Designing a nanobody against a Rickettsia typhi PPIase

Our target is the PpiC domain of a parvulin-like PPIase from Rickettsia typhi: KEQIKVAHILVKSQKEANTVKTKLSKGGNFNKLAEEFSLDKATASNGGVIGYIILNQSGQLVPEFENKAFALKVNEVSTPVKTDFGWHIIKVLE

Our starting nanobody, numbered sequentially along its chain, is: EVQLVESGGGLVQPGGSLRLSCAASGFTLDNYVSSWVRQAPGKGLEWIGRINPFGDTKYNPSLKSLVTISRDNSKNTLYLQMNSLRAEDTATYYCATYGLYDPRGGRYYWGQGTTVTVSS

Computed backbone of the complex, before any changes:
């Protein structure tokens, strides 16, 4: 199975996720928006970078996130994705 | 060191109520999804329900009317309230947590369980 390198911006509400998505579509920098908005403190200061993930590797990421991420092309930014942790904007980096 | 310790089990009469506790240390429950799971003697694991970081709960439909999950973030403790207990609720009850991700595979934690016996 292919692996991908991913980043994300985690926010509490769909409204906040839509705001981030809009800023991205207007040319906003993903890394800076992650630093500014993301609730995931483990990755926010590093541009939201999670690292490499492999499809269907149990326990690595929640399924909703993983399935969306593997549907993206490199450099593509997702629509908002809901998990039990909040709302994610996902970007595939490699 | 991450630890989950369940307590509050014991012998209870049918129709009774019981509150189980799960105390967490080494991490804070407010950033994890927290679950209760039980295993009756000789049976497989049965999921009871979970509470997410925002306090939203979801339950096994067959148990929904009998159980309530709550969390007290100031005590870093997860609770399971059980009502109208029946002999079939006799089981070992575990709390389990999971985080969003962990590159080393340590995002799932389980307690050692507390035993509930429902008998006259």
């Amino acid at each position: 199975k292919e692996q991908i390198k991913v980043a994300h911006i985690l926010v509490k509400s769909q409204k906040e996720a839509n705001t981030v998505k809009t800023k991205l579509s207007k040319g906003g920098n993903f890394n800076k928006l992650a630093e500014e908005f993301s609730l995931d403190k483990a990755t926010a200061s590093n541009g939201g970078v999670i690292g490499y993930i492999i499809l269907n590797q149990s326990g690595q990421l929640v399924p909703e996130f993983e399935n969306k991420a593997f549907a993206l092309k490199v450099n593509e930014v997702s629509t908002p994705v809901k998990t039990d942790f909040g709302w994610h904007i996902i970007k595939v980096l490699e | 060191e991450v630890q989950l310790v369940e307590s509050g089990g014991g012998l209870v009469q049918p129709g009774g109520s019981l509150r189980l506790s799960c105390a967490a240390s080494g991490f804070t429950l407010d950033n994890y999804v927290s679950s209760w799971v039980r295993q009756a003697p000789g049976k497989g694991l049965e999921w009871i329900g979970r509470i997410n970081p925002f306090g939203d709960t979801k339950y096994n439909p067959s148990l929904k009317s009998l159980v309530t999950i709550s969390r007290d973030n100031s005590k870093n403790t997860l609770y399971l309230q059980m009502n109208s207990l029946r002999a079939e609720d006799t089981a070992t009850y575990y709390c389990a947590t999971y985080g969003l991700y962990d590159p080393r595979g340590g995002r799932y934690y389980w307690g050692q369980g507390t035993t509930v016996t429902v008998s006259s």

Every structure and binding effect described here is a computational prediction, not a measurement.

We begin with N31I and Y32R in the binder's CDR1. Predicted binding is unchanged and remains poor. Neither the starting nanobody nor this mutant settles convincingly on the target, so we have no contacts to interpret. The start remains our baseline.

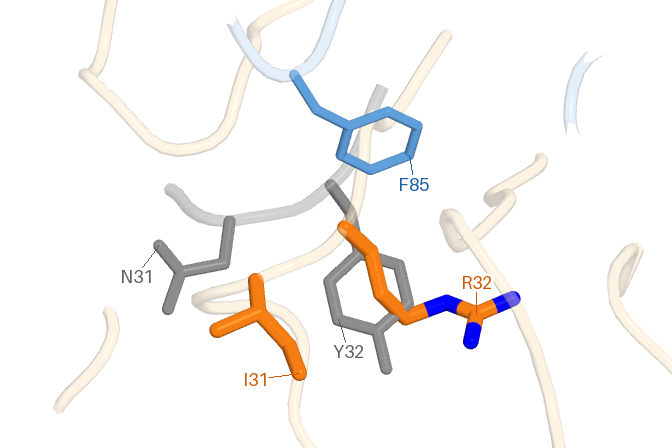
N31I and Y32R near target Phe85, with old side chains gray, new ones orange and target residues blue. The close-ups each come from a single predicted structure, whose polar contacts are dashed; a bond that most other predictions lack is treated as absent in the text.

Now take Y98R, G99V and G106N in CDR3. Predicted binding is improved, and this mutant becomes the baseline. A defined pose appears, with Arg98 forming a salt bridge to target Asp84 and lying against target Val62 and Phe85. Val99 grazes Phe85, while Asn106 makes no lasting contact. The charge pair is an appealing explanation, but the three changes share the credit.

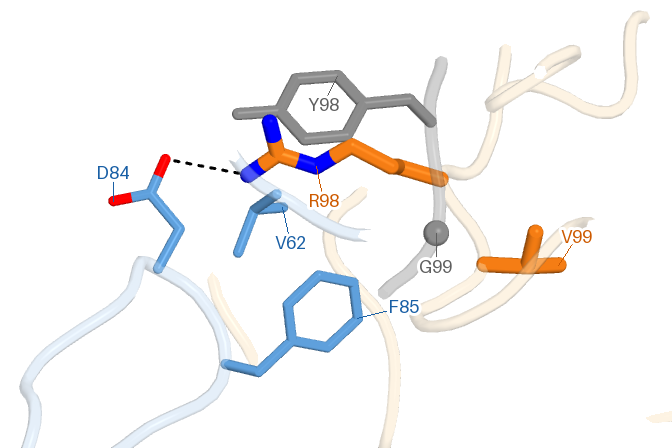
Y98R and G99V with target Val62, Asp84 and Phe85.

The next mutant combines V33R, R50K and Y101M, one in each binder loop. Predicted affinity decreases sharply, and the pose becomes uncertain. In the baseline, Val33 rests against target Asp84 and Phe85, and Arg50 pairs with Asp84. Tyr101 covers target Ile50, Ile53, Gln60 and Leu61 and hydrogen-bonds to the backbone of target Tyr52. Crowding at 33, a shorter cation at 50 or the missing ring and hydroxyl at 101 could each be responsible.

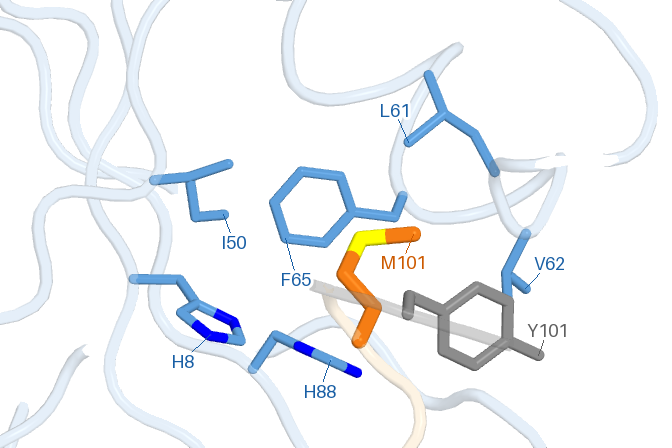
Y101M, with the old binder overlaid on the new pose, near target His8, Ile50, Leu61 and Val62.

What about Y32R alone? The predicted effect is positive, and we carry it forward. Arginine only brushes target Phe85, just as tyrosine does, so its own contacts don't explain the gain. The effect may be indirect, since binder Arg98 now nestles against target Asp84, and binder Leu100 gains contact and a backbone hydrogen bond with target Val62.

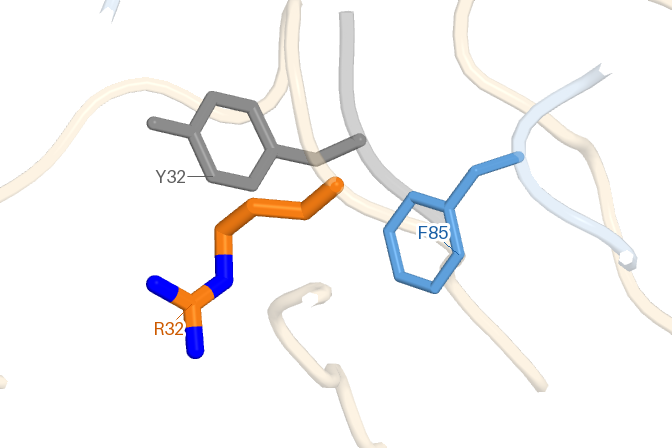
Y32R beside target Phe85.

Next come L29S in CDR1 and P53H in CDR2. Together they are predicted to stabilize the complex, and both join the baseline. Ser29 lightly touches target Asp40 and Ala42, where leucine has no steady partner. His53 gives up proline's contact with target Phe85, while neighbouring Asn52 gains a hydrogen bond to the backbone of target Asp84. That bond may help offset looser packing at binder Arg98 and Leu100, though we cannot separate the two changes.

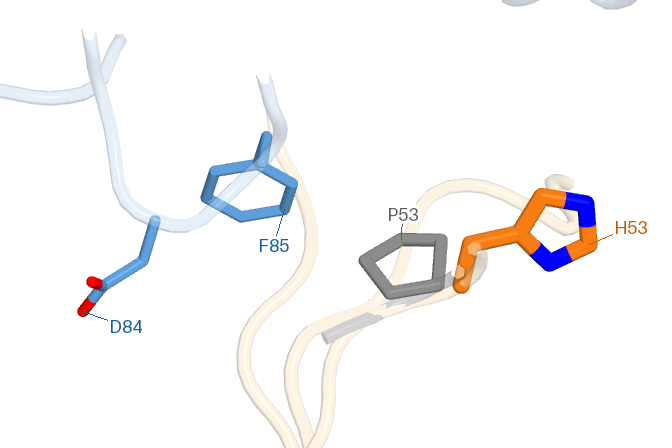
P53H with target Asp84 and Phe85.

With R50Y and G105D, predicted binding is greatly reduced, and the nanobody cannot be placed reliably. Tyrosine cannot replace Arg50's salt bridge to target Asp84, even if it relieves repulsion from nearby target Lys82. Aspartate also adds bulk and charge where Gly105 skims target Gly59 and Gln60. Either could be costly.

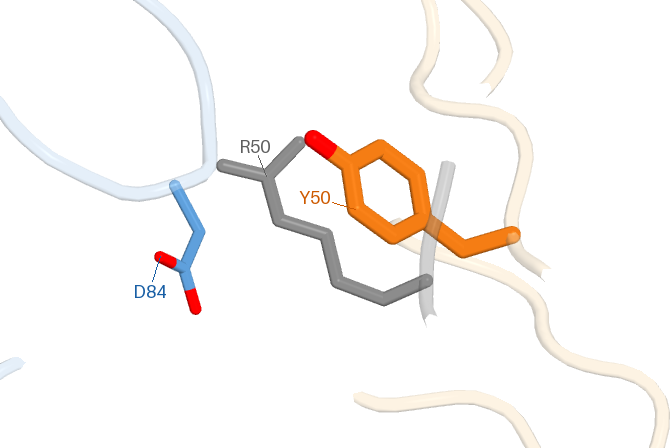
R50Y beside target Asp84.

The pair V33W and K58Y is predicted to destabilize the complex severely, leaving no trustworthy pose. Binder Lys58 has only a glancing contact with target Asp84, whereas Val33 sits snugly against Asp84 and Phe85. Tryptophan may be too large there, although this mutant does not isolate it.

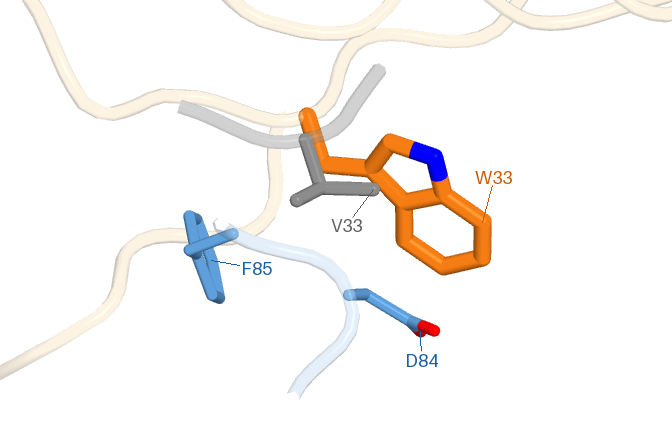
V33W with target Asp84 and Phe85.

Consider F54D and D56E in CDR2. The predicted effect is strongly negative, with no clear binding mode. In the baseline, Phe54 lies across target Leu10, Val11, Lys12 and Leu39, while Asp56 just reaches Lys12. A small, charged aspartate is probably a poor substitute for an aromatic ring on this largely hydrophobic patch.

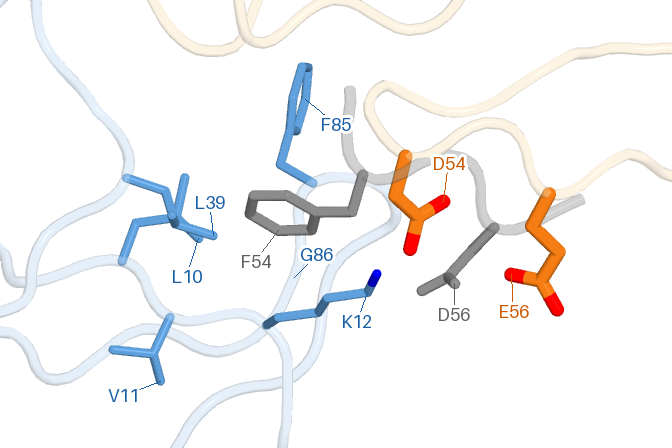
F54D and D56E with target Leu10, Val11, Lys12 and Leu39.

Back in CDR1, we have N31V alone. Predicted affinity decreases. Asparagine only skirts target Leu10, Asp40 and Phe85, whereas valine presses against them, and binder Leu100 picks up target His88. So more contact need not help. Perhaps a nonpolar group beside Asp40 is unwelcome, but the contacts do not settle it.

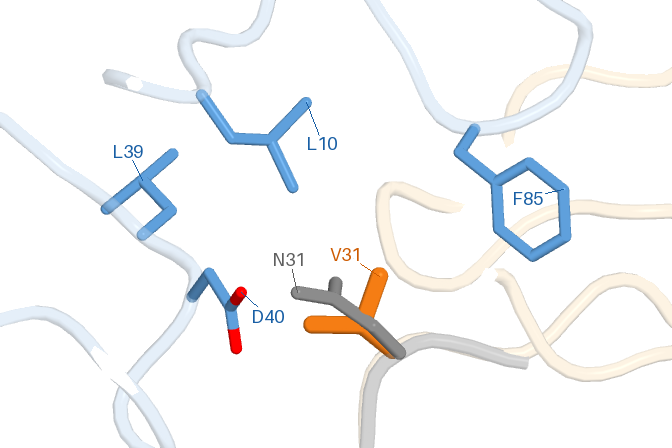
N31V among target Leu10, Leu39, Asp40 and Phe85.

S29L, R32Y and V99G restore three starting residues. Predicted binding is much reduced, and the pose is no longer dependable. In the baseline, Ser29 scarcely meets target Asp40 and Ala42, and Arg32 and Val99 only graze target Phe85. Such light contacts hardly explain the loss, which suggests a role in shaping the loops.

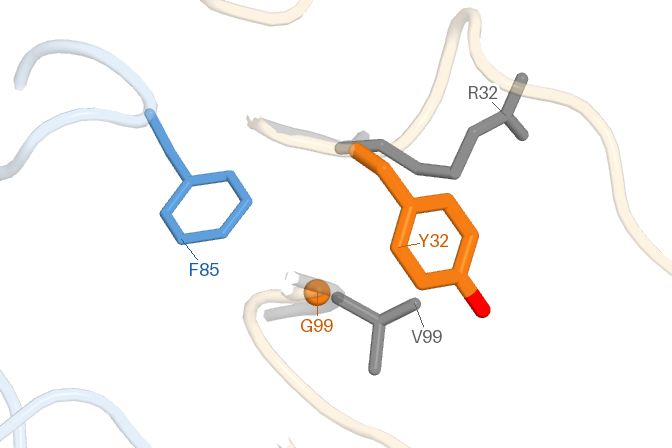
V99G and R32Y near target Phe85.

In CDR3, the combination V99I, Y101T and P103T has a large negative predicted effect, and its placement is uncertain. Threonine probably cannot span Tyr101's patch around target Ile50 and Leu61. But losing proline may also loosen residue 103's backbone hydrogen bond to target Gln60, and Ile99 adds bulk near target Phe85.

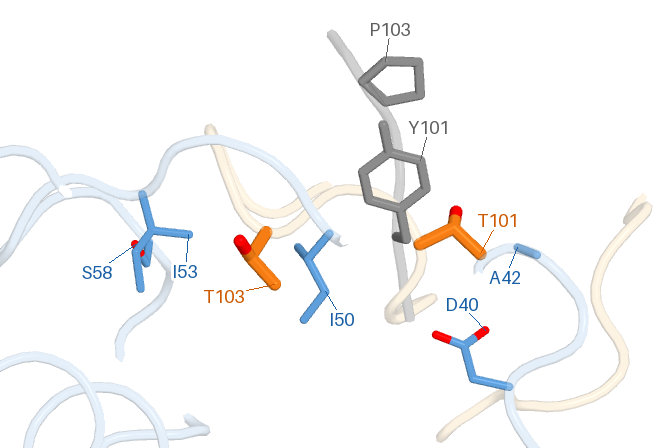
Y101T and P103T, with the old binder overlaid on the new pose, near target Asp40, Ala42, Ile50, Ile53 and Ser58.

D102N swaps an acid for its amide in the same loop. Predicted affinity decreases slightly. The backbone hydrogen bond to target Gln60 survives, and binder Asn106 gains contacts with target Gly59 and Gln60. However, binder Arg98 loses its salt bridge, Arg107 its hydrogen bond to Gly59, and Phe54 its contact with target Val11. These losses seem narrowly to outweigh the gains.

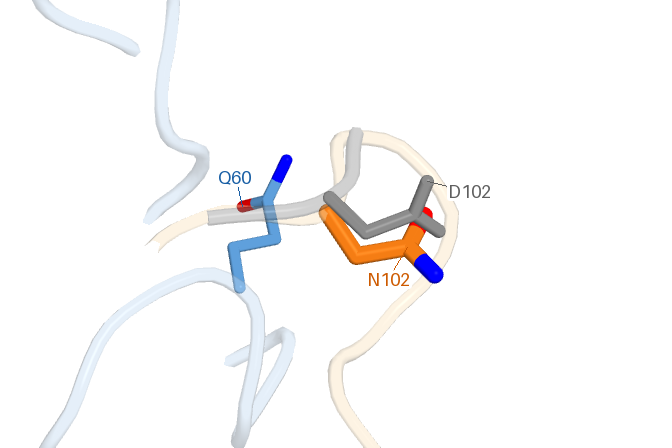
D102N beside target Gln60.

V33I adds a single carbon in CDR1 and is predicted to destabilize the complex. Isoleucine still sits against target Asp84 and Phe85, but binder Arg50 and Asn52 lose their salt bridge and hydrogen bond to Asp84. New contacts, including a salt bridge from binder Asp56 to target Lys12, apparently do not compensate. Space here looks tight, consistent with the arginine and tryptophan mutants.

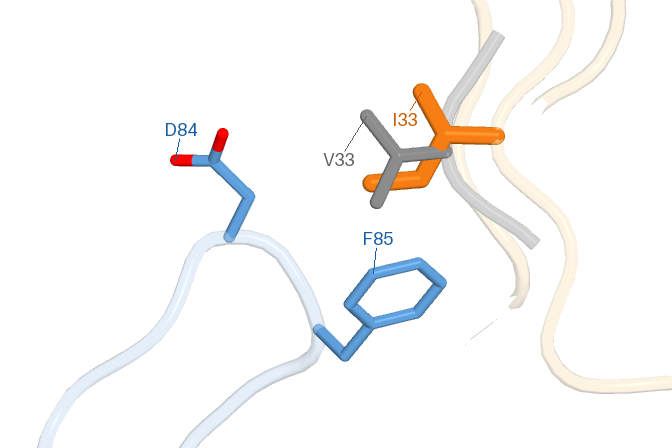
V33I with target Asp84 and Phe85.

For R107M in CDR3, predicted binding is greatly reduced. Arginine hydrogen-bonds to the backbone of target Gly59 and lies along target Leu61 and Val62. Methionine contacts target Gly59, Gln60 and Leu61, but its side chain cannot donate that bond. Binder Arg98 also trades its salt bridge for nonpolar contacts, and Tyr101 and Pro103 lose interactions with Gln60, suggesting that Arg107 helps position the whole loop.

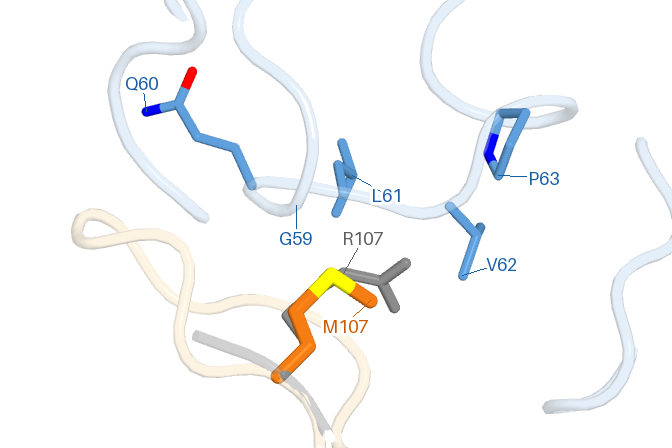
R107M with target Gly59, Gln60, Leu61, Val62 and Pro63.

Now take S29L and V99G, keeping Arg32. Predicted affinity decreases steeply, and no credible pose emerges. Binder Arg32 is therefore not enough by itself. Ser29 and Val99 touch the target only lightly, so one or both may act through loop shape; glycine, for instance, could leave CDR3 too flexible.

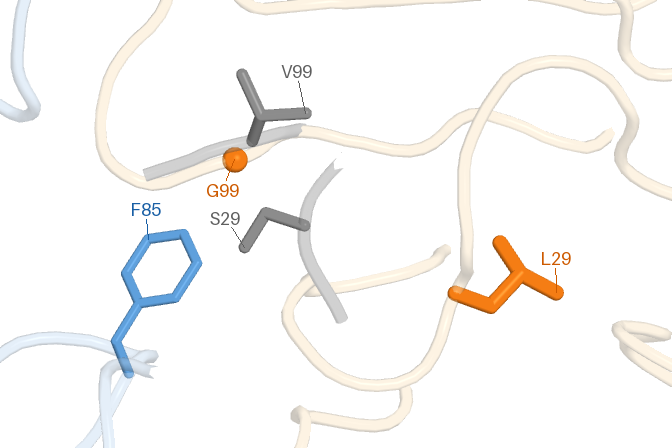
S29L and V99G, with the old binder overlaid on the new pose, near target Phe85.

Our best design is thus the baseline carrying L29S, Y32R, P53H, Y98R, G99V and G106N. Its predicted binding is far better than the start's, with moderate confidence in the modelled interface. Its sequence is: EVQLVESGGGLVQPGGSLRLSCAASGFTSDNRVSSWVRQAPGKGLEWIGRINHFGDTKYNPSLKSLVTISRDNSKNTLYLQMNSLRAEDTATYYCATRVLYDPRGNRYYWGQGTTVTVSS

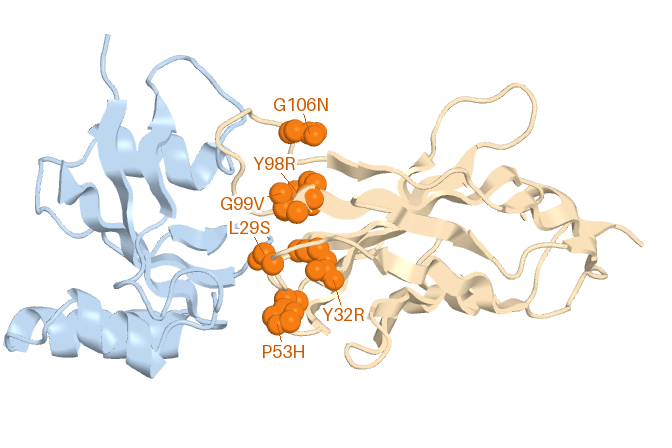
The final complex, with the target pale blue, the binder pale orange and side chains that differ from the start as orange spheres.

So what does this target want? Around target Asp84 and Phe85, the predictions favor binder arginines at 50 and 98 for salt bridges, a hydrogen-bonding Asn52 and a compact Val33. They favor hydrophobic cover from binder Phe54 over target Leu10 and Leu39, Leu100 over target Leu61, Val62 and Phe85, and Tyr101 over target Ile50 and Ile53. Along target Gly59 and Gln60, they favor hydrogen bonds from binder Arg107 and the backbone of Asp102 and Pro103.

The predictions also favor keeping the binder's Ser29, Arg32 and Val99, despite their faint contacts. They disfavor extra bulk at 33, valine at 31, methionine at 107 and, mildly, asparagine at 102. Replacing Arg50, Phe54 or Tyr101 also looks costly, though that evidence comes only from combined changes.